Nanobody variants against a Caldicellulosiruptor YabP family protein

The target was a YabP family protein from Caldicellulosiruptor, possibly a single domain of it.

Target sequence: MDERKNLKSKIHSVLIENREKITINGVDDVESFDENNIILVINDELLVIKGFDLRINKINTETGEVFIEGQIYSLEYGESPKKGLLSRLFK

Starting nanobody, numbered sequentially along the chain: ELQLVESGGGLVQAGGSLTVSCAASGDVESIFVQGWSRQAPGKERELVAEIGVFGATSLADTVKGRFTISRDNAKNTLYLQMNSLKPEDTAMYYCAARLMEEGSSSPDHWGQGTQVTVSG

Predicted structure:
């Protein structure tokens, strides 16, 4: 039994300030990123953030926080994380 | 800046086990993802396993169920535990990492590699 998951439900939240900064809690993985797309894994779902000049400024691995800056166009949930196994390192 | 040094390769019988290690030094706090690749003689390099900054892992279908990737954050050391080894696993195994500030246009960082040879 996975007691870590049962002891405390992780809160997932997104704070968007002026469509220029995003603070995201409850992140399980960073799937990929570039200046136009940032793809995160949250509770076995993908969160796709689209924009311009996107940057990950900081990651807090103790709290599962991700801090993003740039021009934010959209956030979309719902894709399966089953796409592309081993897609983050250069092949 | 970032240095990766592999160790633990060697000769092992088919069906055996081996653990390879990768010690990271330098700019380790910026690592976005780490992993292992391998290259057998005459073949293209293939990615074997990845582990993300939050600990999520992915493995190639050819090694699922046999290999495990893990990381000791206190020692900045990445491991690949290889069980049920086959002659087809014979290759030079390379540790790799990508840094957060480099974005999608920057090259991966690579170690020198450690040879794993599976006989039988």
């Amino acid at each position: 039994m996975d007691e870590r998951k049962n002891l405390k439900s992780k809160i997932h939240s997104v704070l968007i300030e002026n469509r220029e900064k995003i603070t995201i809690n409850g992140v399980d993985d960073v799937e990929s990123f570039d200046e136009n797309n940032i793809i995160l894994v949250i509770n076995d779902e993908l969160l796709v953030i689209k924009g311009f000049d996107l940057r990950i400024n900081k990651i807090n691995t103790e709290t599962g926080e991700v801090f993003i800056e740039g021009q934010i166009y959209s956030l979309e949930y719902g894709e399966s994380p089953k796409k592309g196994l081993l897609s983050r390192l250069f092949k | 800046e970032l240095q990766l040094v592999e160790s633990g390769g060697g000769l092992v019988q088919a069906g055996g086990s081996l653990t390879v290690s990768c010690a990271a030094s330098g700019d380790v706090e910026s690592i976005f993802v780490q992993g292992w690749s391998r290259q057998a003689p005459g073949k293209e390099r293939e990615l074997v396993a990845e582990i993300g900054v939050f600990g999520a892992t992915s493995l190639a279908d050819t090694v699922k169920g046999r290999f495990t990737i893990s990381r000791d954050n206190a020692k900045n050391t990445l491991y690949l535990q290889m069980n049920s080894l086959k002659p087809e696993d014979t290759a030079m195994y390379y540790c790799a990492a990508r840094l957060m500030e480099e974005g999608s246009s920057s090259p991966d960082h690579w170690g020198q590699g450690t040879q794993v040879t599976v006989s039988g």

All structures and binding effects were computed rather than measured, and may be mistaken.

The first design carried F54→Y in CDR2 of the binder, where F54 lay against target V27, D28, D29, V30, I59, T61, G64 and V66. With this mutation, the nanobody was predicted to bind more weakly than the start, which remained the running best. No reliable pose emerged. Tyrosine adds only a hydroxyl, so that polar group was perhaps costly to accommodate in a partly hydrophobic site.

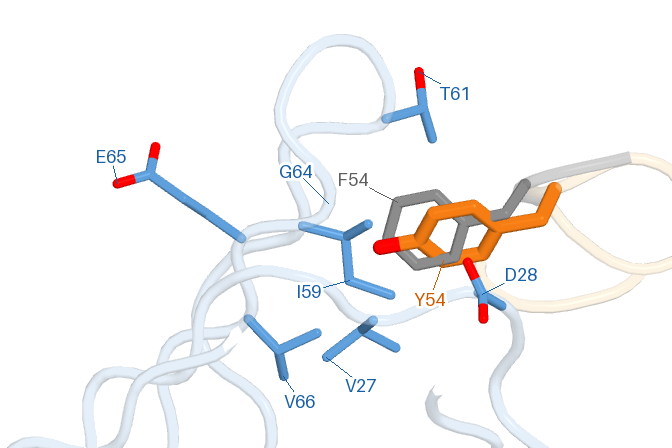
F54→Y near target V27, I59 and V66, with the old side chain gray, the new one orange and target residues blue. Throughout, dashed lines are the polar contacts of just the one model drawn; only those that persist from model to model count as bonds in the text.

R98→W and D108→F changed CDR3. R98 had grazed target R88, L89 and F90, while D108 had rested on L89 and F90 and hydrogen-bonded to the F90 backbone. The pair was predicted to weaken binding. The complex could not be placed with confidence, though two new aromatic rings may have crowded this target loop.

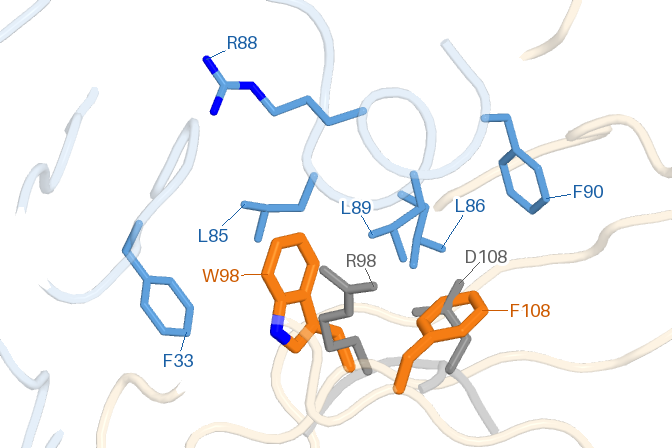
D108→F and R98→W near target R88, L89 and F90.

The next design combined V33→M, G35→L, F54→Y and R98→D. V33 had contacted target R88 and L89, G35 and R98 had brushed the same loop, and F54 had occupied its site by target I59. In silico, the set lowered affinity sharply. Without a dependable pose the cause was unclear, although F54→Y had already been unfavorable alone.

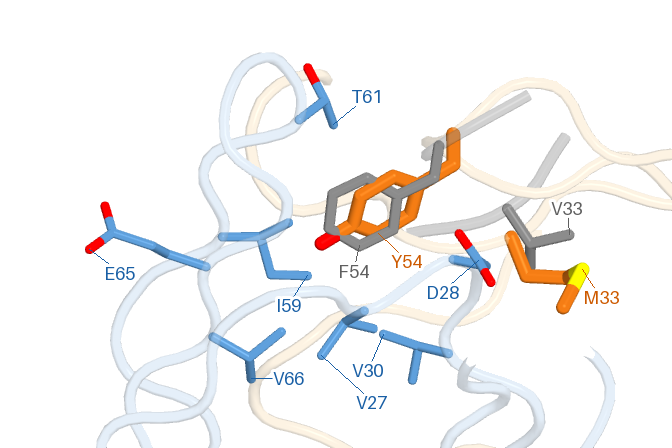
F54→Y and V33→M, with target V27, V30, I59 and V66.

F32→W in CDR1 came with D108→P. F32 had lain against target V30, F33 and R88, and D108 against target L89 and F90. Predicted affinity improved, and this design became the running best. W32 kept the same partners, while P108 lost the backbone hydrogen bond and only grazed target L89. The larger ring may have covered its patch better, or proline may have stiffened CDR3, but neither mutation was tested alone.

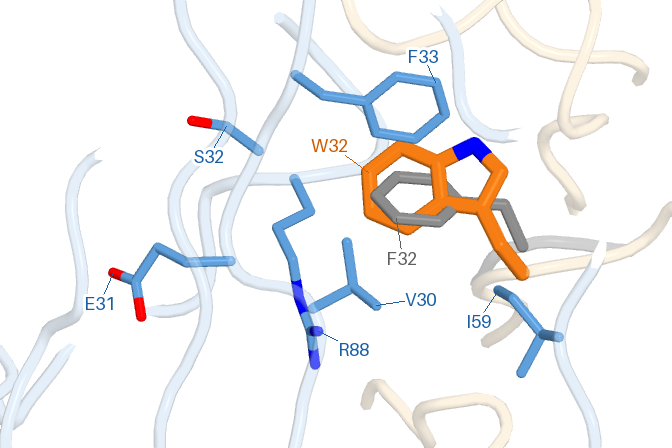
F32→W among target V30, F33 and R88.

A96→S added a hydroxyl to a CDR3 residue that had rested on target L89. The result was a better predicted binder, and S96 was carried forward. Serine itself made little contact with L89, but binder E50 and R98 gained hydrogen bonds to the target backbone at S87 and F90, respectively. Packing was lost between binder W32 and target R88, and between binder R45 and W110 and target F90. The benefit probably came indirectly, through a resettling of the target loop.

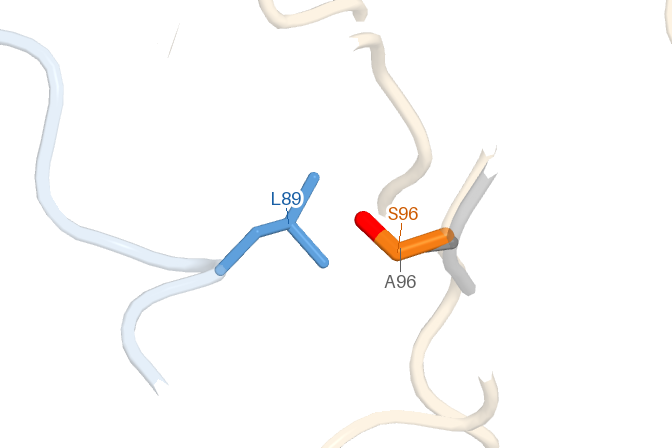
A96→S beside target L89.

E102→G and G103→S altered the middle of CDR3, where E102 had no lasting contact and G103 skimmed target F33. The computed change in binding was a decrease. G102 lay loosely by target F33 and D34, and S103 met D34. Binder W32 and R98 gained hydrogen bonds to the target backbone, but E50 lost those to target S87 and L89, which may have outweighed the gains.

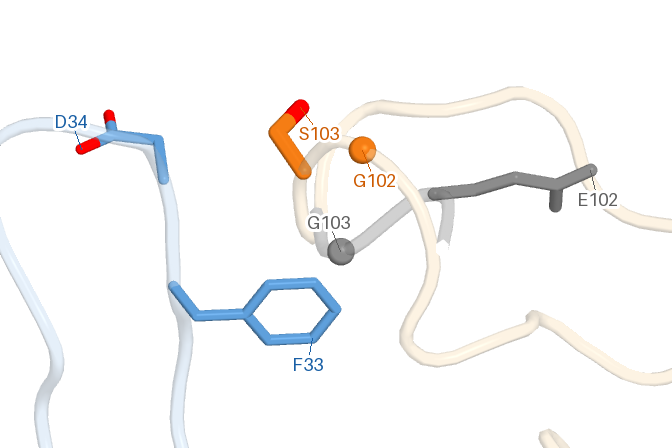
G103→S and E102→G near target F33 and D34.

F54→G removed the ring lying against target V27, I59 and V66, and S96→K lengthened a side chain that grazed target L89. Carrying both, the binder was expected to be far weaker than the running best. No trustworthy pose was found. An emptied hydrophobic site and a charge beside leucine were both plausible causes.

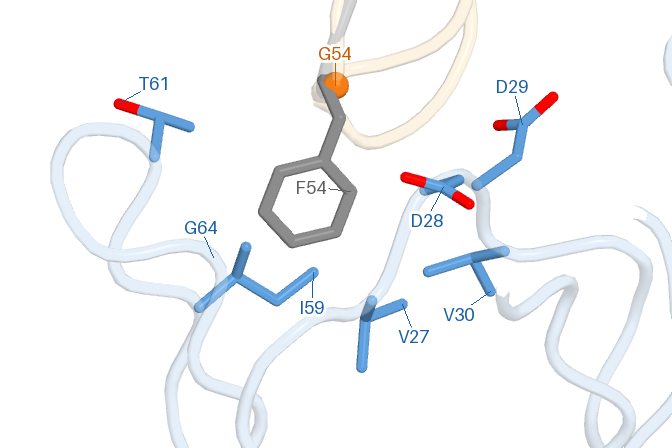
F54→G overlaid on the earlier pose, near target V27, I59 and T61.

G103→S was then made alone, replacing the glycine that skimmed target F33. It was predicted to weaken binding greatly. S103 just reached target E35, binder S104 lost its contact with target S32 and its backbone pairing with F33, and binder R98 lost its bond to target F90. In this sequence, glycine may have allowed a loop shape that held S104 against the target strand.

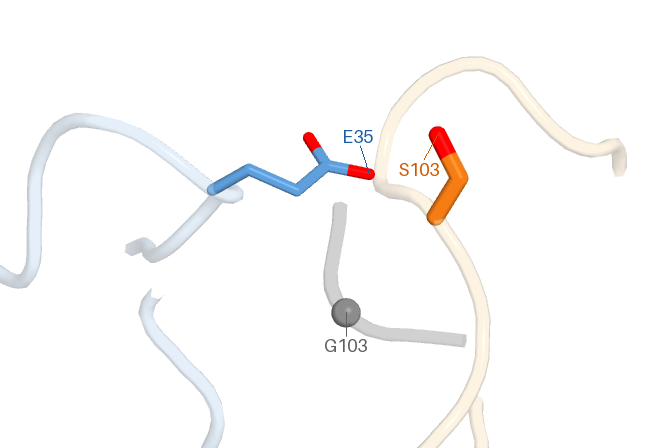
G103→S near target E35, with the old binder overlaid on the new pose.

W32→Y, A56→L, L59→Y and M100→L came together. On the target, W32 had covered V30 through F33, A56 had met D29, L59 had brushed G84 and L86, and M100 had lain on K58 and I59. Modelled affinity fell steeply. Y32 kept only target V30 and F33, L56 stayed on D29, Y59 grazed L86, and L100 contacted F33, I56 and I59. The smaller ring at 32, or a larger hydrophobic group against aspartate, could have contributed.

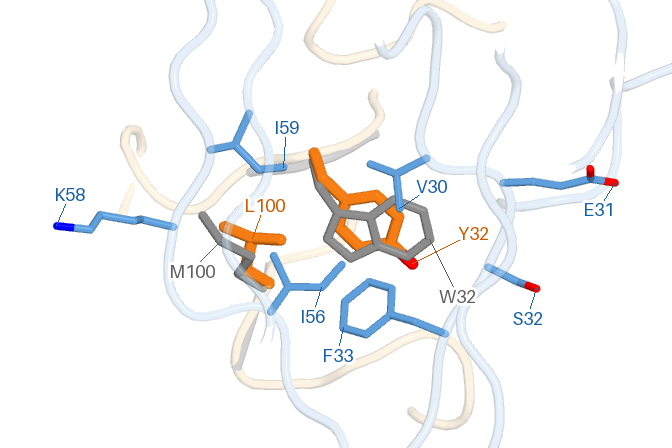
W32→Y and M100→L near target V30, F33, I56 and I59.

F54→N put a small amide in place of the ring that contacted target V27, I59, V66 and their neighbors. Predicted affinity was greatly diminished versus the running best. The variant had no reliable pose, but asparagine probably could not replace phenylalanine's broad nonpolar surface.

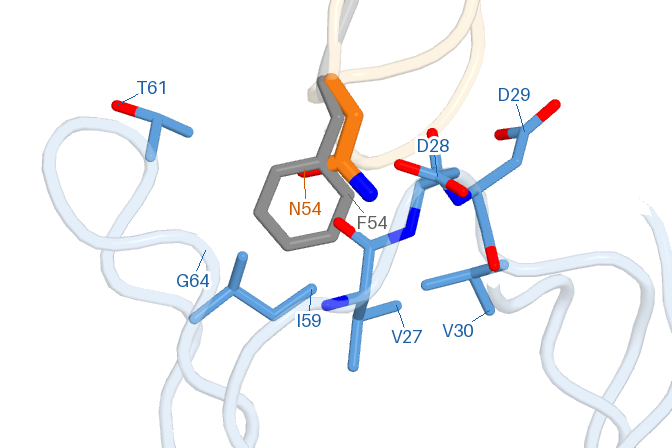
F54→N overlaid on the earlier pose, near target V27, D28 and I59.

M100→I and P108→Y replaced residues that, in the running best, lay on target K58 and I59 and on target L89 and F90, respectively. The model gave a much worse binder. I100 contacted target F33, I56 and I59, and Y108 kept proline's partners while bonding to the target K91 backbone. However, binder E50 and R98 lost their bonds to target L89 and F90, suggesting that the bulky tyrosine had disturbed that loop.

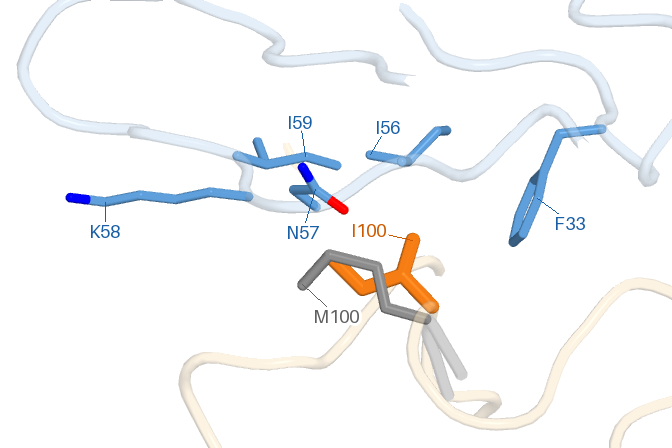
M100→I near target F33, I56, K58 and I59.

Another design joined R98→G, M100→I, E102→G and G103→S. R98 had touched target L89 and bonded to the R88 and F90 backbone, M100 had lain on target K58 and I59, and E102 and G103 had made little or no contact. Computed binding increased, and all four mutations entered the running best. G98 only grazed target L89, I100 added target I56 to methionine's partners, G102 skimmed target F33, and S103 met target D34. Binder S104 also gained packing against F33. Three of these mutations had appeared in losing designs, so glycine at 98 may have let CDR3 accommodate them, though it was never isolated.

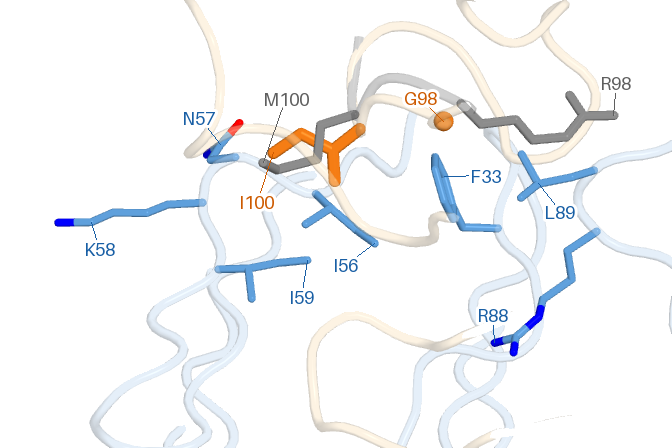
M100→I and R98→G near target I56, K58, I59, R88 and L89.

V33→I, F54→Y, L99→H and G102→E followed. V33 had contacted target R88 and L89, F54 had filled its usual site, and L99 and G102 had brushed target F33. With these mutations, the binder was predicted to be weaker than the running best. I33, H99 and E102 kept similar contacts. Y54 bonded to the target E65 backbone but left D29 and I59, and binder E50 lost its bond to target S87. The new hydrogen bond perhaps did not repay the lost packing.

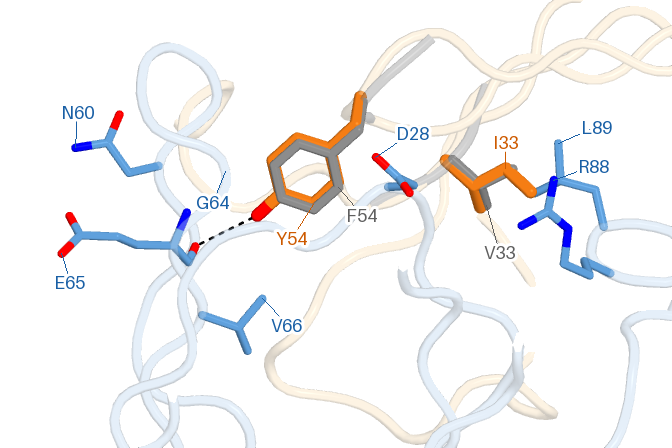
F54→Y and V33→I near target E65, V66, R88 and L89.

I31→E, V33→L, F54→P and S96→G were made together. I31 had grazed target I59 at the edge of the site held by F54, while V33 and S96 had faced target L89. The combination was predicted to weaken binding severely. No pose was dependable enough to explain this, but it matched the other designs lacking an aromatic ring at 54.

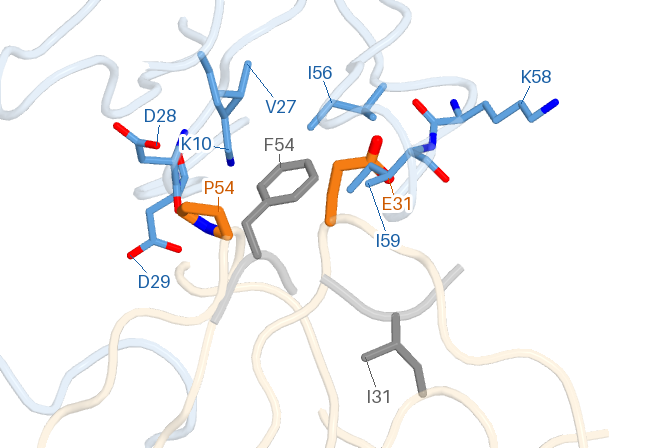
F54→P and I31→E overlaid on the earlier pose, near target D28, D29 and I59.

V33→L was also combined with Q34→R, L59→Y and I100→L. On the target, V33 had contacted R88 and L89, Q34 and L59 had brushed L89 and L86, and I100 had covered I56, K58 and I59. In silico, affinity dropped a long way. The binder shifted, leaving L33, R34 and Y59 without stable contacts and L100 without target K58. Despite some new contacts elsewhere, binder W32 and L47 came away from target R88 and L86, suggesting that the larger side chains had dislodged that loop.

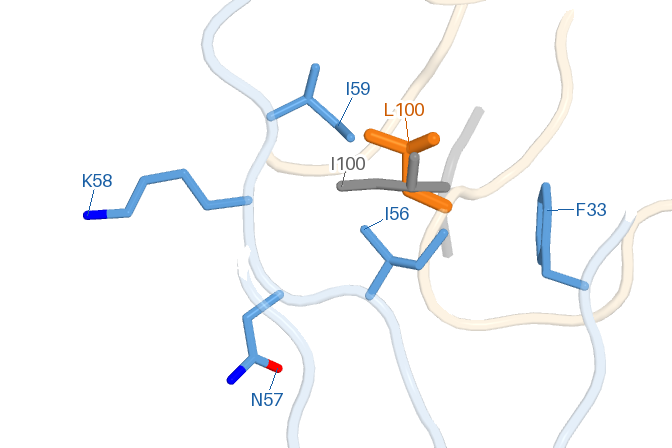
I100→L near target I56, K58 and I59.

V33→T and G102→R replaced the valine against target R88 and L89 and the glycine near target F33. Expected affinity was lower than for the running best. T33 hydrogen-bonded to R88 and stayed on L89, while R102 only skimmed target F33, D34 and E35. Binder E50 lost its bonds to the target S87 and L89 backbone, possibly a poor exchange.

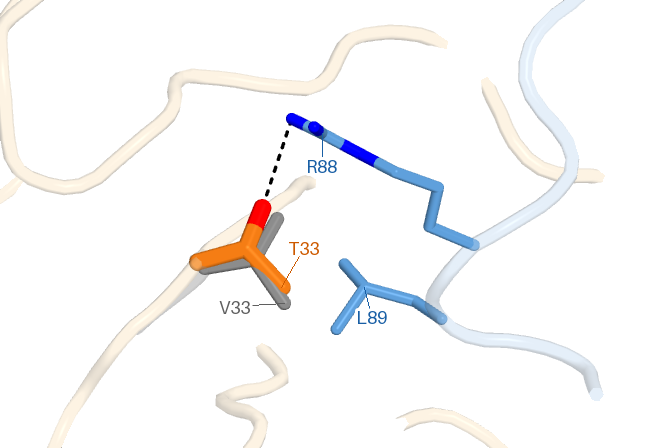
V33→T beside target R88 and L89.

G52→Q added a side chain in CDR2, where glycine had lightly touched target D29 and R88. This gave a worse predicted binder. Q52 lay against D29 and hydrogen-bonded to R88, but binder V33 lost target R88, L47 lost target L89, and E50 lost its bond to target S87. Glutamine may have pushed the loop out of its seat.

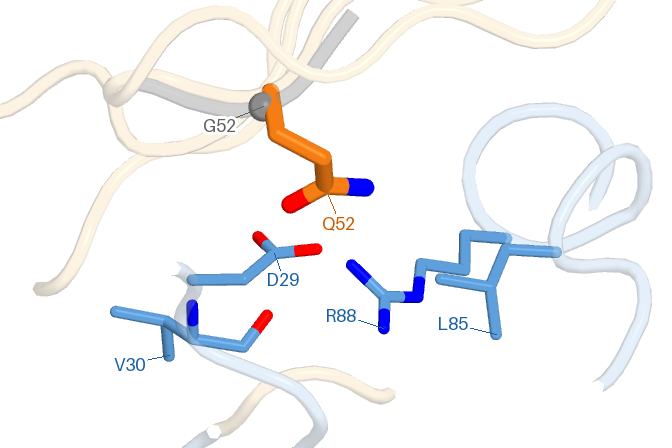
G52→Q near target D29 and R88.

The best design overall carried F32→W, A96→S, R98→G, M100→I, E102→G, G103→S and D108→P. It had a confidently modelled interface and was predicted to bind far better than the start.

Final sequence: ELQLVESGGGLVQAGGSLTVSCAASGDVESIWVQGWSRQAPGKERELVAEIGVFGATSLADTVKGRFTISRDNAKNTLYLQMNSLKPEDTAMYYCSAGLIEGSSSSPPHWGQGTQVTVSG

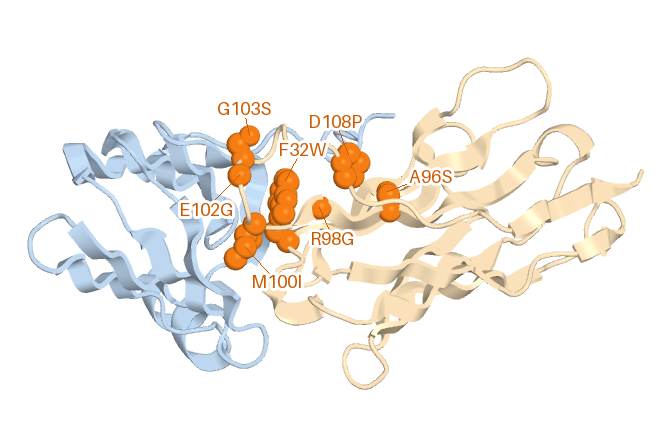
The final complex, with the target pale blue, the binder pale orange and side chains that differ from the start as orange spheres.

Against the target's strands, the predictions favored hydrophobic side chains: binder F54 among target V27, I59 and V66, W32 on target V30 and F33, and I100 on target I56, K58 and I59. The evidence was clearest for F54, since every design that replaced it lost ground, whereas W32 and I100 arrived alongside other mutations. Binder S104 paired with the target F33 backbone, and S103 next to it was favored only together with G98, I100 and G102.

At the target's L86 to K91 loop, the predictions favored nonpolar V33 and L47 on the binder, compact residues at 96, 98 and 108, and an acidic E50 that formed a salt bridge with target R88 and hydrogen bonds to the loop backbone. They disfavored designs that added bulk around this loop or gained a new hydrogen bond at the expense of those made by E50.